Q: The target is the bacterial UPF0102 protein CEN88_357, with this sequence: MGDARKILGFRGEKRAVQFLVRKNYQILDQNLRLKFGEIDILAADGDDIVIVEVKTKTGDEMGNPLEQIDKKKRKKLLLLAREIYRLYPDRNIRIDAIGIEDNKIDHIKNAVGFE

The starting minibinder is: MSFLQRQYEALLAAVEIARGDEEVRRIYEKHREELERIRRVVESPDYDPNVPDEAAEDRLAKINDDFMFEADERFAIIFMSLLSGRRFRRRFRR

Predicted starting complex, target first:
Amino acid sequence: MGDARKILGFRGEKRAVQFLVRKNYQILDQNLRLKFGEIDILAADGDDIVIVEVKTKTGDEMGNPLEQIDKKKRKKLLLLAREIYRLYPDRNIRIDAIGIEDNKIDHIKNAVGFE
Amino acid sequence: MSFLQRQYEALLAAVEIARGDEEVRRIYEKHREELERIRRVVESPDYDPNVPDEAAEDRLAKINDDFMFEADERFAIIFMSLLSGRRFRRRFRR
């Protein structure tokens, strides 16, 4: 039960990783389980440590990635960012979203934050 | 500045920036005495910023959890921006 959904999500995350690598991000971890939840992809973009939330379109319209990350999920991502700060205290922490639809990849930097 | 000091100062600065939020004020008053105990630790003549104080860090993290769970997400954004965001950190410290 849920095998097709897991396979779709797994393929989406692999595509997001490949996309980030092509953009010269260093992949630090995947599906990282922390106290307050799980990070899909943890990466470095130069001096920035980047928490990447991957959203695979499943039949609903993708729309603006910020509109697809509800308030509860945004607060959870910010708690995860604080956990990442404990691991990388001298680095800037950023939260991005990657939306995947068929062959289209949409990358929103600072998807959660004041910008 | 130590890890504990950075988190403590970012938390108090975020509280000051968000002080118009009644929930932020309520949570601050709830934890006022513990925050004062942490202040005394970091301001003690015996405090060594190169030696982690995991117990104090854990206590501060639990206080911050209360803010992040109960106050509006604006608090969490401000706190993380002050703690590790380039914009706020450059403006206040360079």
């Amino acid at each position: 039960m849920g095998d097709a959904r897991k396979i779709l999500g797994f393929r989406g995350e692999k595509r997001a990783v490949q996309f980030l690598v092509r953009k010269n991000y260093q992949i630090l971890d995947q599906n990282l389980r922390l106290k307050f939840g799980e990070i899909d992809i943890l990466a470095a973009d130069g001096d920035d440590i980047v928490i990447v939330e991957v959203k695979t379109k499943t039949g609903d319209e993708m729309g603006n990635p910020l509109e697809q990350i509800d308030k509860k999920k945004r607060k959870k991502l910010l708690l995860l960012a604080r956990e990442i700060y404990r691991l990388y205290p001298d680095r800037n922490i950023r939260i991005d979203a990657i939306g995947i639809e068929d062959n289209k990849i949409d990358h929103i930097k600072n998807a959660v934050g004041f910008e | 500045m130590s890890f504990l000091q950075r988190q403590y100062e970012a938390l108090l600065a975020a509280v000051e920036i968000a002080r118009g939020d009644e929930e932020v004020r309520r949570i601050y008053e709830k934890h006022r005495e513990e925050l004062e105990r942490i202040r005394r630790v970091v301001e003690s003549p015996d405090y060594d910023p190169n030696v982690p104080d995991e117990a104090a860090e854990d206590r501060l993290a639990k206080i911050n959890d209360d803010f992040m769970f109960e106050a509006d997400e604006r608090f969490a954004i401000i706190f993380m921006s002050l703690l590790s965001g380039r914009r706020f950190r450059r403006r206040f410290r360079r």

A: All structures and binding changes here are computed from predicted interfaces, rather than measured.

Q: How does the binder fare with arginine in place of Phe3, aspartate in place of Glu73 and glutamine in place of Arg86?

A: This mutant comes out behind the start in the prediction. Originally, Phe3 in helix 1 rests against target Tyr85, Arg86 and Pro89, Glu73 in helix 4 pairs with target Arg74, and binder Arg86 in helix 5 pairs with target Asp48. The mutant's placement is too uncertain to show which change hurts.

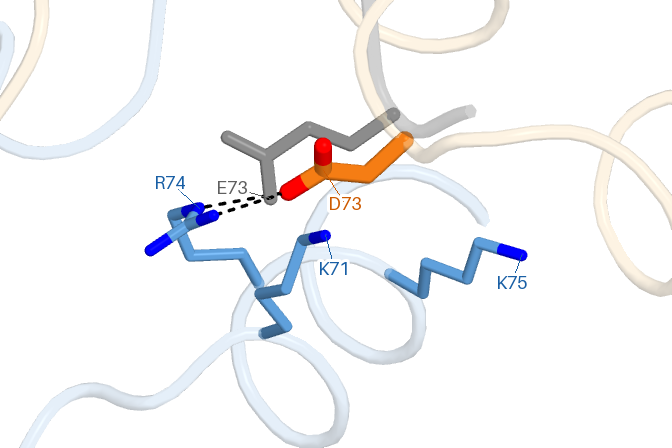
Aspartate in place of Glu73, with the old side chain gray, the new one orange, and target Lys71, Arg74 and Lys75 blue. The close-ups each come from a single predicted structure, whose polar contacts are dashed; the text follows the consensus of the predictions, so the two can differ.

Q: What about glutamate in place of Ala71 and isoleucine in place of Ser81?

A: The prediction puts it far behind the start. Ala71, in a binder loop, makes a backbone hydrogen bond to target Lys75, while Ser81 in helix 4 grazes target Phe114. No reliable pose emerges, so the cause stays open.

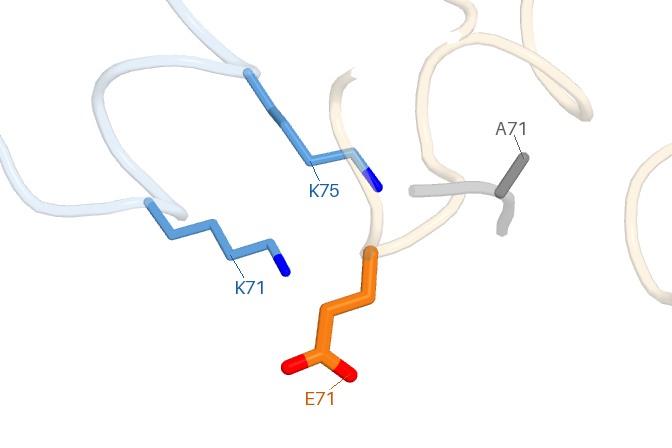
Glutamate in place of Ala71, laid onto the earlier pose, with target Lys71 and Lys75.

Q: And phenylalanine in place of Leu83?

A: It falls behind in the prediction. Leu83 in helix 4 lies against target Tyr85. A rigid ring may fit there less well, though the mutant has no dependable pose to confirm this.

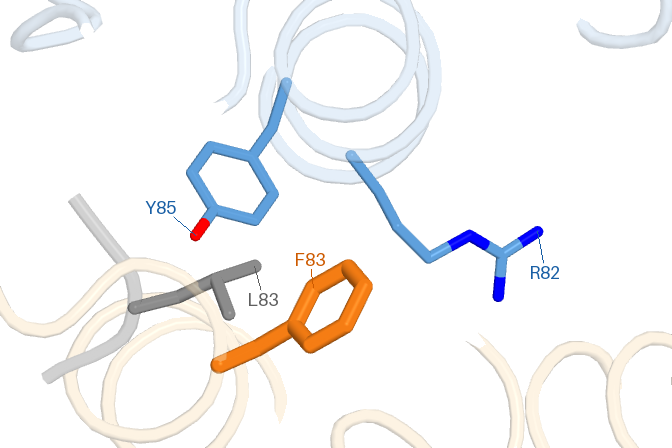
Phenylalanine in place of Leu83, with target Arg82 and Tyr85.

Q: Suppose tyrosine goes in place of both Phe3 and Ala61, with leucine in place of Ser81?

A: The prediction is about level, so the start remains the running best. Tyr3 keeps target Tyr85 and Arg86 but loses Pro89. Tyr61 in helix 3 lies against target Arg82 and Arg86, and Leu81 meets Phe114 more fully, while binder Asn64 stops nestling against Arg82. Gains and losses may cancel.

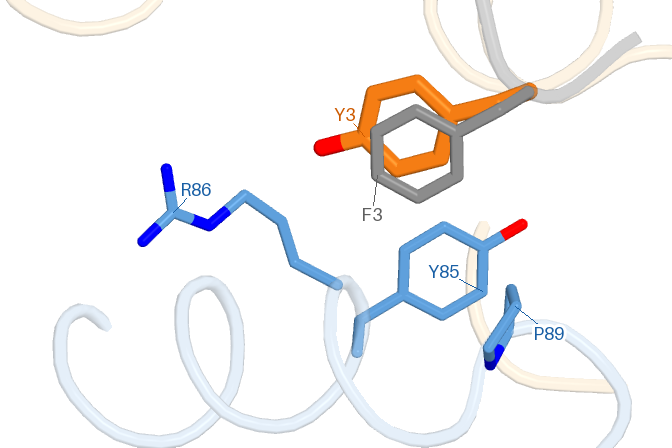
Tyrosine in place of Phe3, with target Tyr85, Arg86 and Pro89.

Q: What comes of leucine in place of Phe3 and serine in place of Asn64?

A: This mutant comes out far ahead in the prediction and becomes the running best. Leu3 holds target Tyr85 and Pro89 but leaves Arg86. Ser64 in helix 3 still touches target Arg82, without asparagine's hydrogen bond. Smaller side chains may let the helices settle better, but neither replacement can be credited alone.

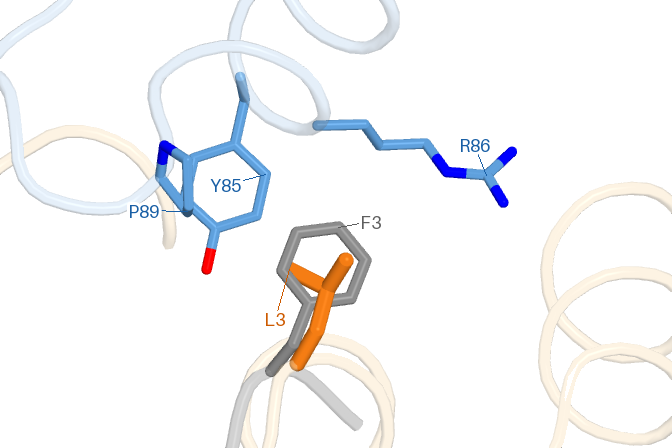
Leucine in place of Phe3, with target Tyr85, Arg86 and Pro89.

Q: From there, what does tyrosine in place of Leu3 do?

A: It drops far behind in the prediction. The ring trades target Pro89 for Arg86, binder Arg6 loses its hydrogen bond to the Pro89 backbone, and Ser64 leaves Arg82. The larger side chain seems to disturb how helix 1 meets the target's loop.

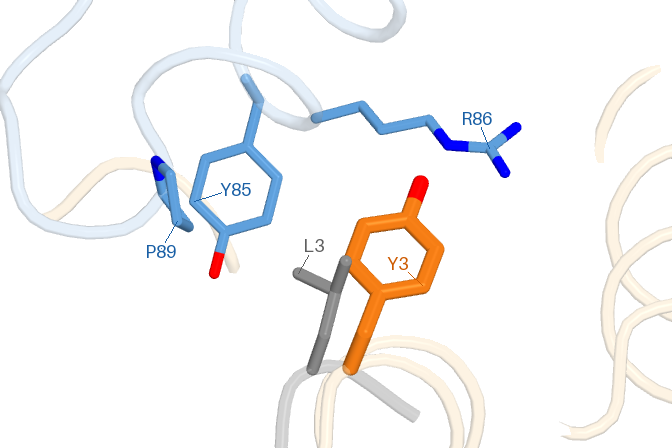
Tyrosine in place of Leu3, with target Tyr85, Arg86 and Pro89.

Q: How about methionine in place of Phe69?

A: The prediction places it ahead, making it the running best. Met69 in helix 3 keeps the contact with target Leu79 and the backbone hydrogen bond to Lys75, but gives up Phe36. Binder Leu83 also reaches target Arg82. A flexible hydrophobic chain may seat more easily here than a ring.

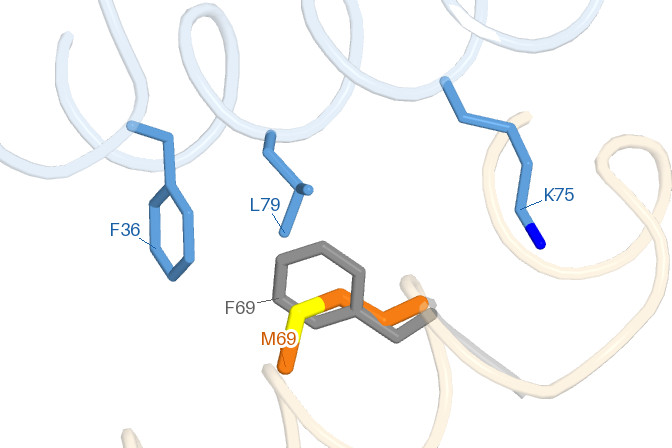
Methionine in place of Phe69, with target Phe36, Lys75 and Leu79.

Q: And aspartate in place of binder Arg90?

A: It comes out about even in the prediction and is not kept. Arg90 in helix 5 only brushes target Glu115, and aspartate finds no lasting partner. Despite small contact changes around target Gly113 and Phe114, charge at this peripheral position appears to matter little.

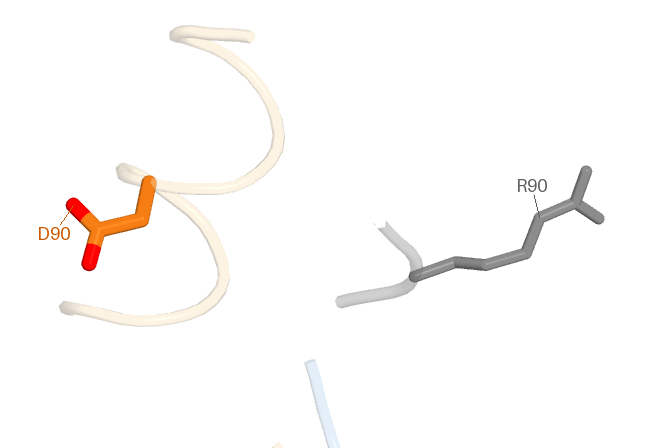
Aspartate in place of Arg90, with the old binder laid onto the new pose and no target residue close enough to draw.

Q: What happens with tryptophan in place of Arg6, tyrosine in place of Met68 and glutamate in place of Phe79?

A: Little changes in the predicted standing, and the running best stays. Trp6 in helix 1 gives up the salt bridge to target Asp90, while Glu79 in helix 4 turns a contact with target Arg82 into a salt bridge. Tyr68 in helix 3 covers target Leu78, Leu79 and Arg82 as methionine does. The binder shifts, and one charge pair may offset the other.

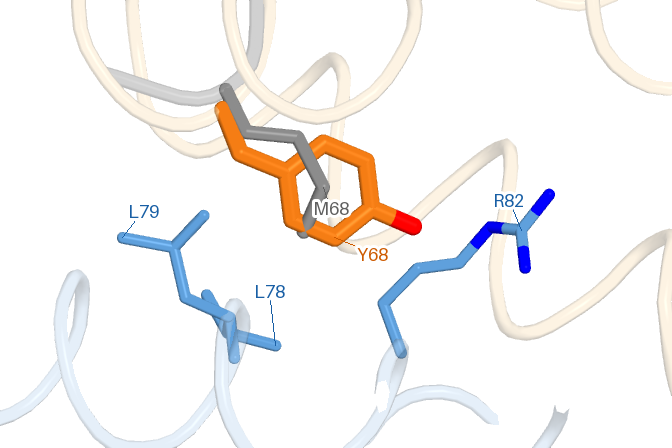
Tyrosine in place of Met68, with target Leu78, Leu79 and Arg82.

Q: What of glutamate in place of Met69, leucine in place of Phe79 and tyrosine in place of Leu83?

A: The mutant lands far behind in the prediction. Glu69 sets a charge against hydrophobic target Phe36 and Leu79, a plausible cost. Leu79 on the binder hardly reaches target Arg82, while Tyr83 keeps leucine's partners, Arg82 and Tyr85. Any of these replacements could contribute.

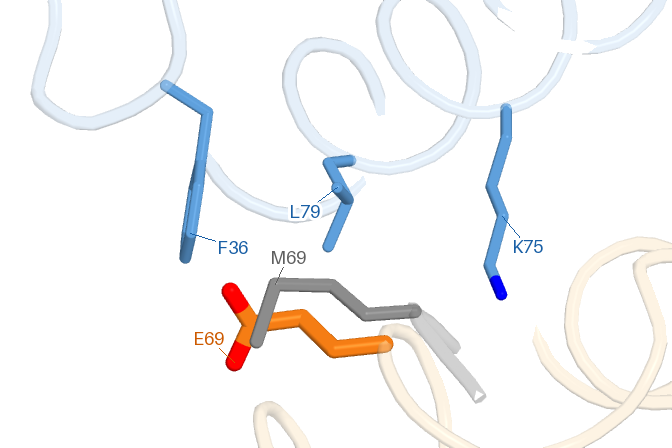
Glutamate in place of Met69, with target Phe36, Lys75 and Leu79.

Q: How do isoleucine in place of both Leu12 and Pro52, and serine in place of Ala61, turn out?

A: They come out ahead in the prediction, and all carry forward into the running best. Ser61 keeps the backbone hydrogen bond to target Arg82 and adds a hydrogen bond to Arg86. Binder Met69 reaches target Phe36, and Ser84 bonds to the target's Ile93 backbone. Serine offers the most visible explanation, but positions 12 in helix 1 and 52 in a loop, neither steadily touching the target, could act through the fold.

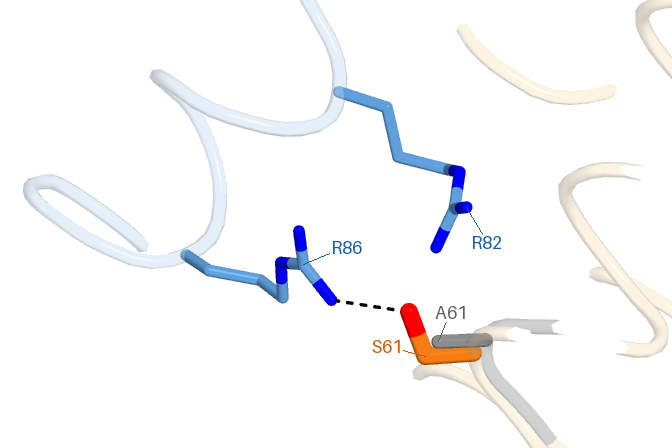
Serine in place of Ala61, with target Arg82 and Arg86.

Q: What about tyrosine in place of Leu3, glutamine in place of Arg6 and serine in place of Asp65?

A: The prediction is roughly a tie, so none is kept. Tyr3 and Gln6 leave target Pro89 and Asp90, and Gln6 hydrogen-bonds to Tyr85. Ser65 in helix 3 loses aspartate's salt bridges to target Lys35 and Arg82 but hydrogen-bonds to Arg82. The binder moves, and its Asp58 picks up Lys35. This rearrangement may absorb the cost of tyrosine.

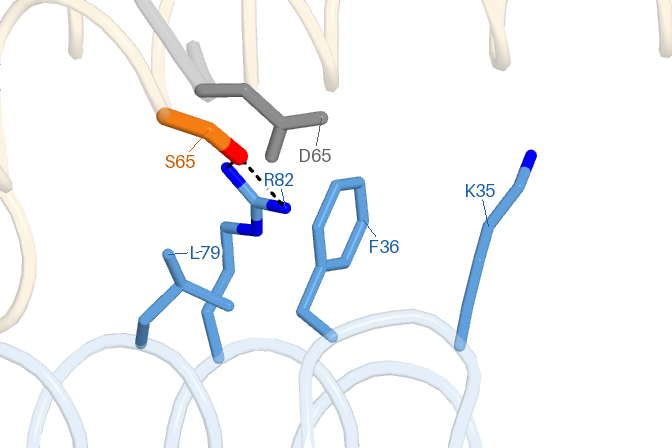
Serine in place of Asp65, with target Lys35, Phe36, Leu79 and Arg82.

Q: And aspartate in place of Ser61, histidine in place of Glu70 and tyrosine in place of Phe92?

A: This one trails in the prediction. Asp61 forms salt bridges with target Arg82 and Arg86, although binder Arg6 loses its bond to the Pro89 backbone. Position 70 in helix 3 only skims target Lys75 either way, and loop position 92 has no steady contact. The contacts don't settle the cause, but added salt bridges evidently guarantee nothing.

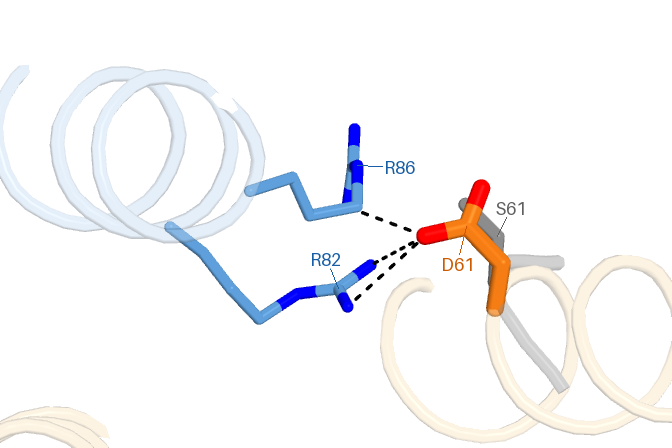
Aspartate in place of Ser61, with target Arg82 and Arg86.

Q: How does tyrosine in place of Leu3 fare alone on the current running best?

A: It comes out far behind in the prediction. Tyrosine again trades target Pro89 for Arg86. The binder shifts, its Arg6 loses both Pro89 and Asp90, and its Gln7 leaves target Tyr85, suggesting that helix 1 is dislodged.

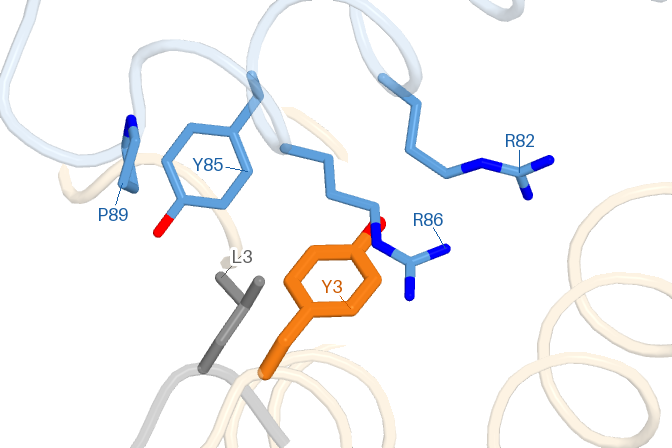
Tyrosine in place of Leu3, with target Arg82, Tyr85, Arg86 and Pro89.

Q: And glutamine in place of Arg6 by itself?

A: The prediction puts it behind. A hydrogen bond to target Tyr85 replaces the Asp90 salt bridge and the Pro89 backbone bond, and binder Leu3 also loses Pro89. Arginine's reach and charge probably help in this pose, though the level mutants lacking it suggest other changes can compensate.

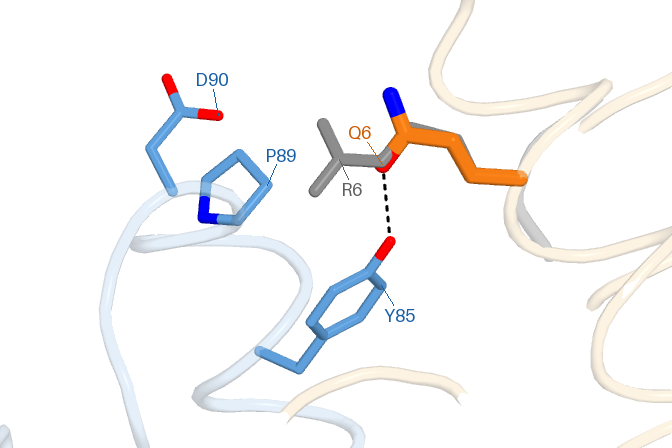
Glutamine in place of Arg6, with target Tyr85, Pro89 and Asp90.

Q: What about tyrosine in place of Leu3 with valine in place of Ile63?

A: It finishes far behind in the prediction. Position 63 in helix 3 has no steady target contact before or after. Tyr3 and Arg6 both lose target Pro89, and Ser61 loses its bond to target Arg86. The resemblance to tyrosine alone points to the ring as the likely cause.

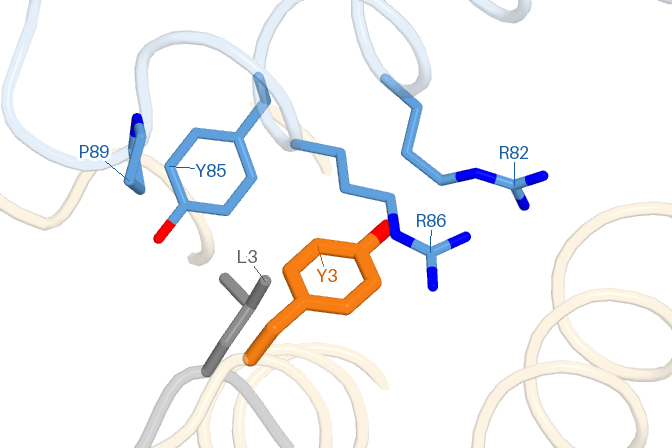
Tyrosine in place of Leu3, with target Arg82, Tyr85, Arg86 and Pro89.

Q: Which design is best overall?

A: The one carrying Leu3, Ile12, Ile52, Ser61, Ser64 and Met69, which comes out far ahead of the start in the prediction, with a confidently modelled interface. Its sequence is: MSLLQRQYEALIAAVEIARGDEEVRRIYEKHREELERIRRVVESPDYDPNVIDEAAEDRLSKISDDFMMEADERFAIIFMSLLSGRRFRRRFRR

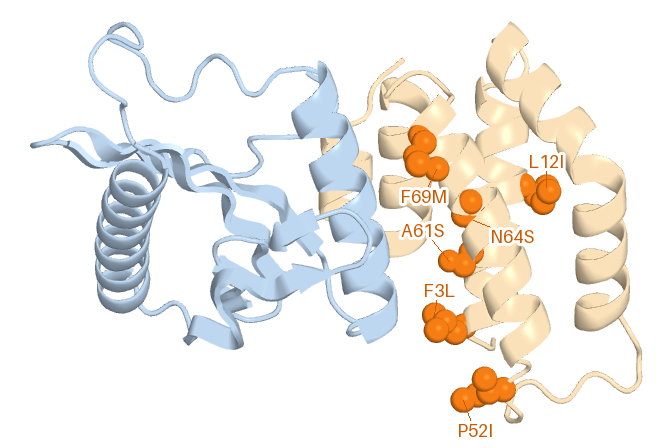
The final complex, with the target pale blue, the binder pale orange and side chains that differ from the start as orange spheres.

Q: What does this target want from a binder?

A: The predictions favor hydrophobic cover along the target helix bearing Leu78, Leu79, Arg82 and Tyr85, supplied by binder Met68, Met69, Ala76, Ile77, Phe79, Met80 and Leu83. Acidic partners flank it: Asp65 for target Lys35 and Arg82, Asp72 for Lys71, and Glu73 for Arg74. Most of these positions are not varied alone, though flexible methionine does beat phenylalanine at 69.

At the target's loop, the predictions favor compact, hydrophobic Leu3 against Pro89 and long, positive Arg6 reaching Asp90. Small serines at binder positions 61 and 64 appear to suit target Arg82 and Arg86, although each arrives with other replacements.

They disfavor phenylalanine at 83, glutamine alone at 6 and, less certainly, a negative charge at 69. Above all, they argue against tyrosine in place of Leu3, which holds level only when accompanied by other changes and a shifted pose.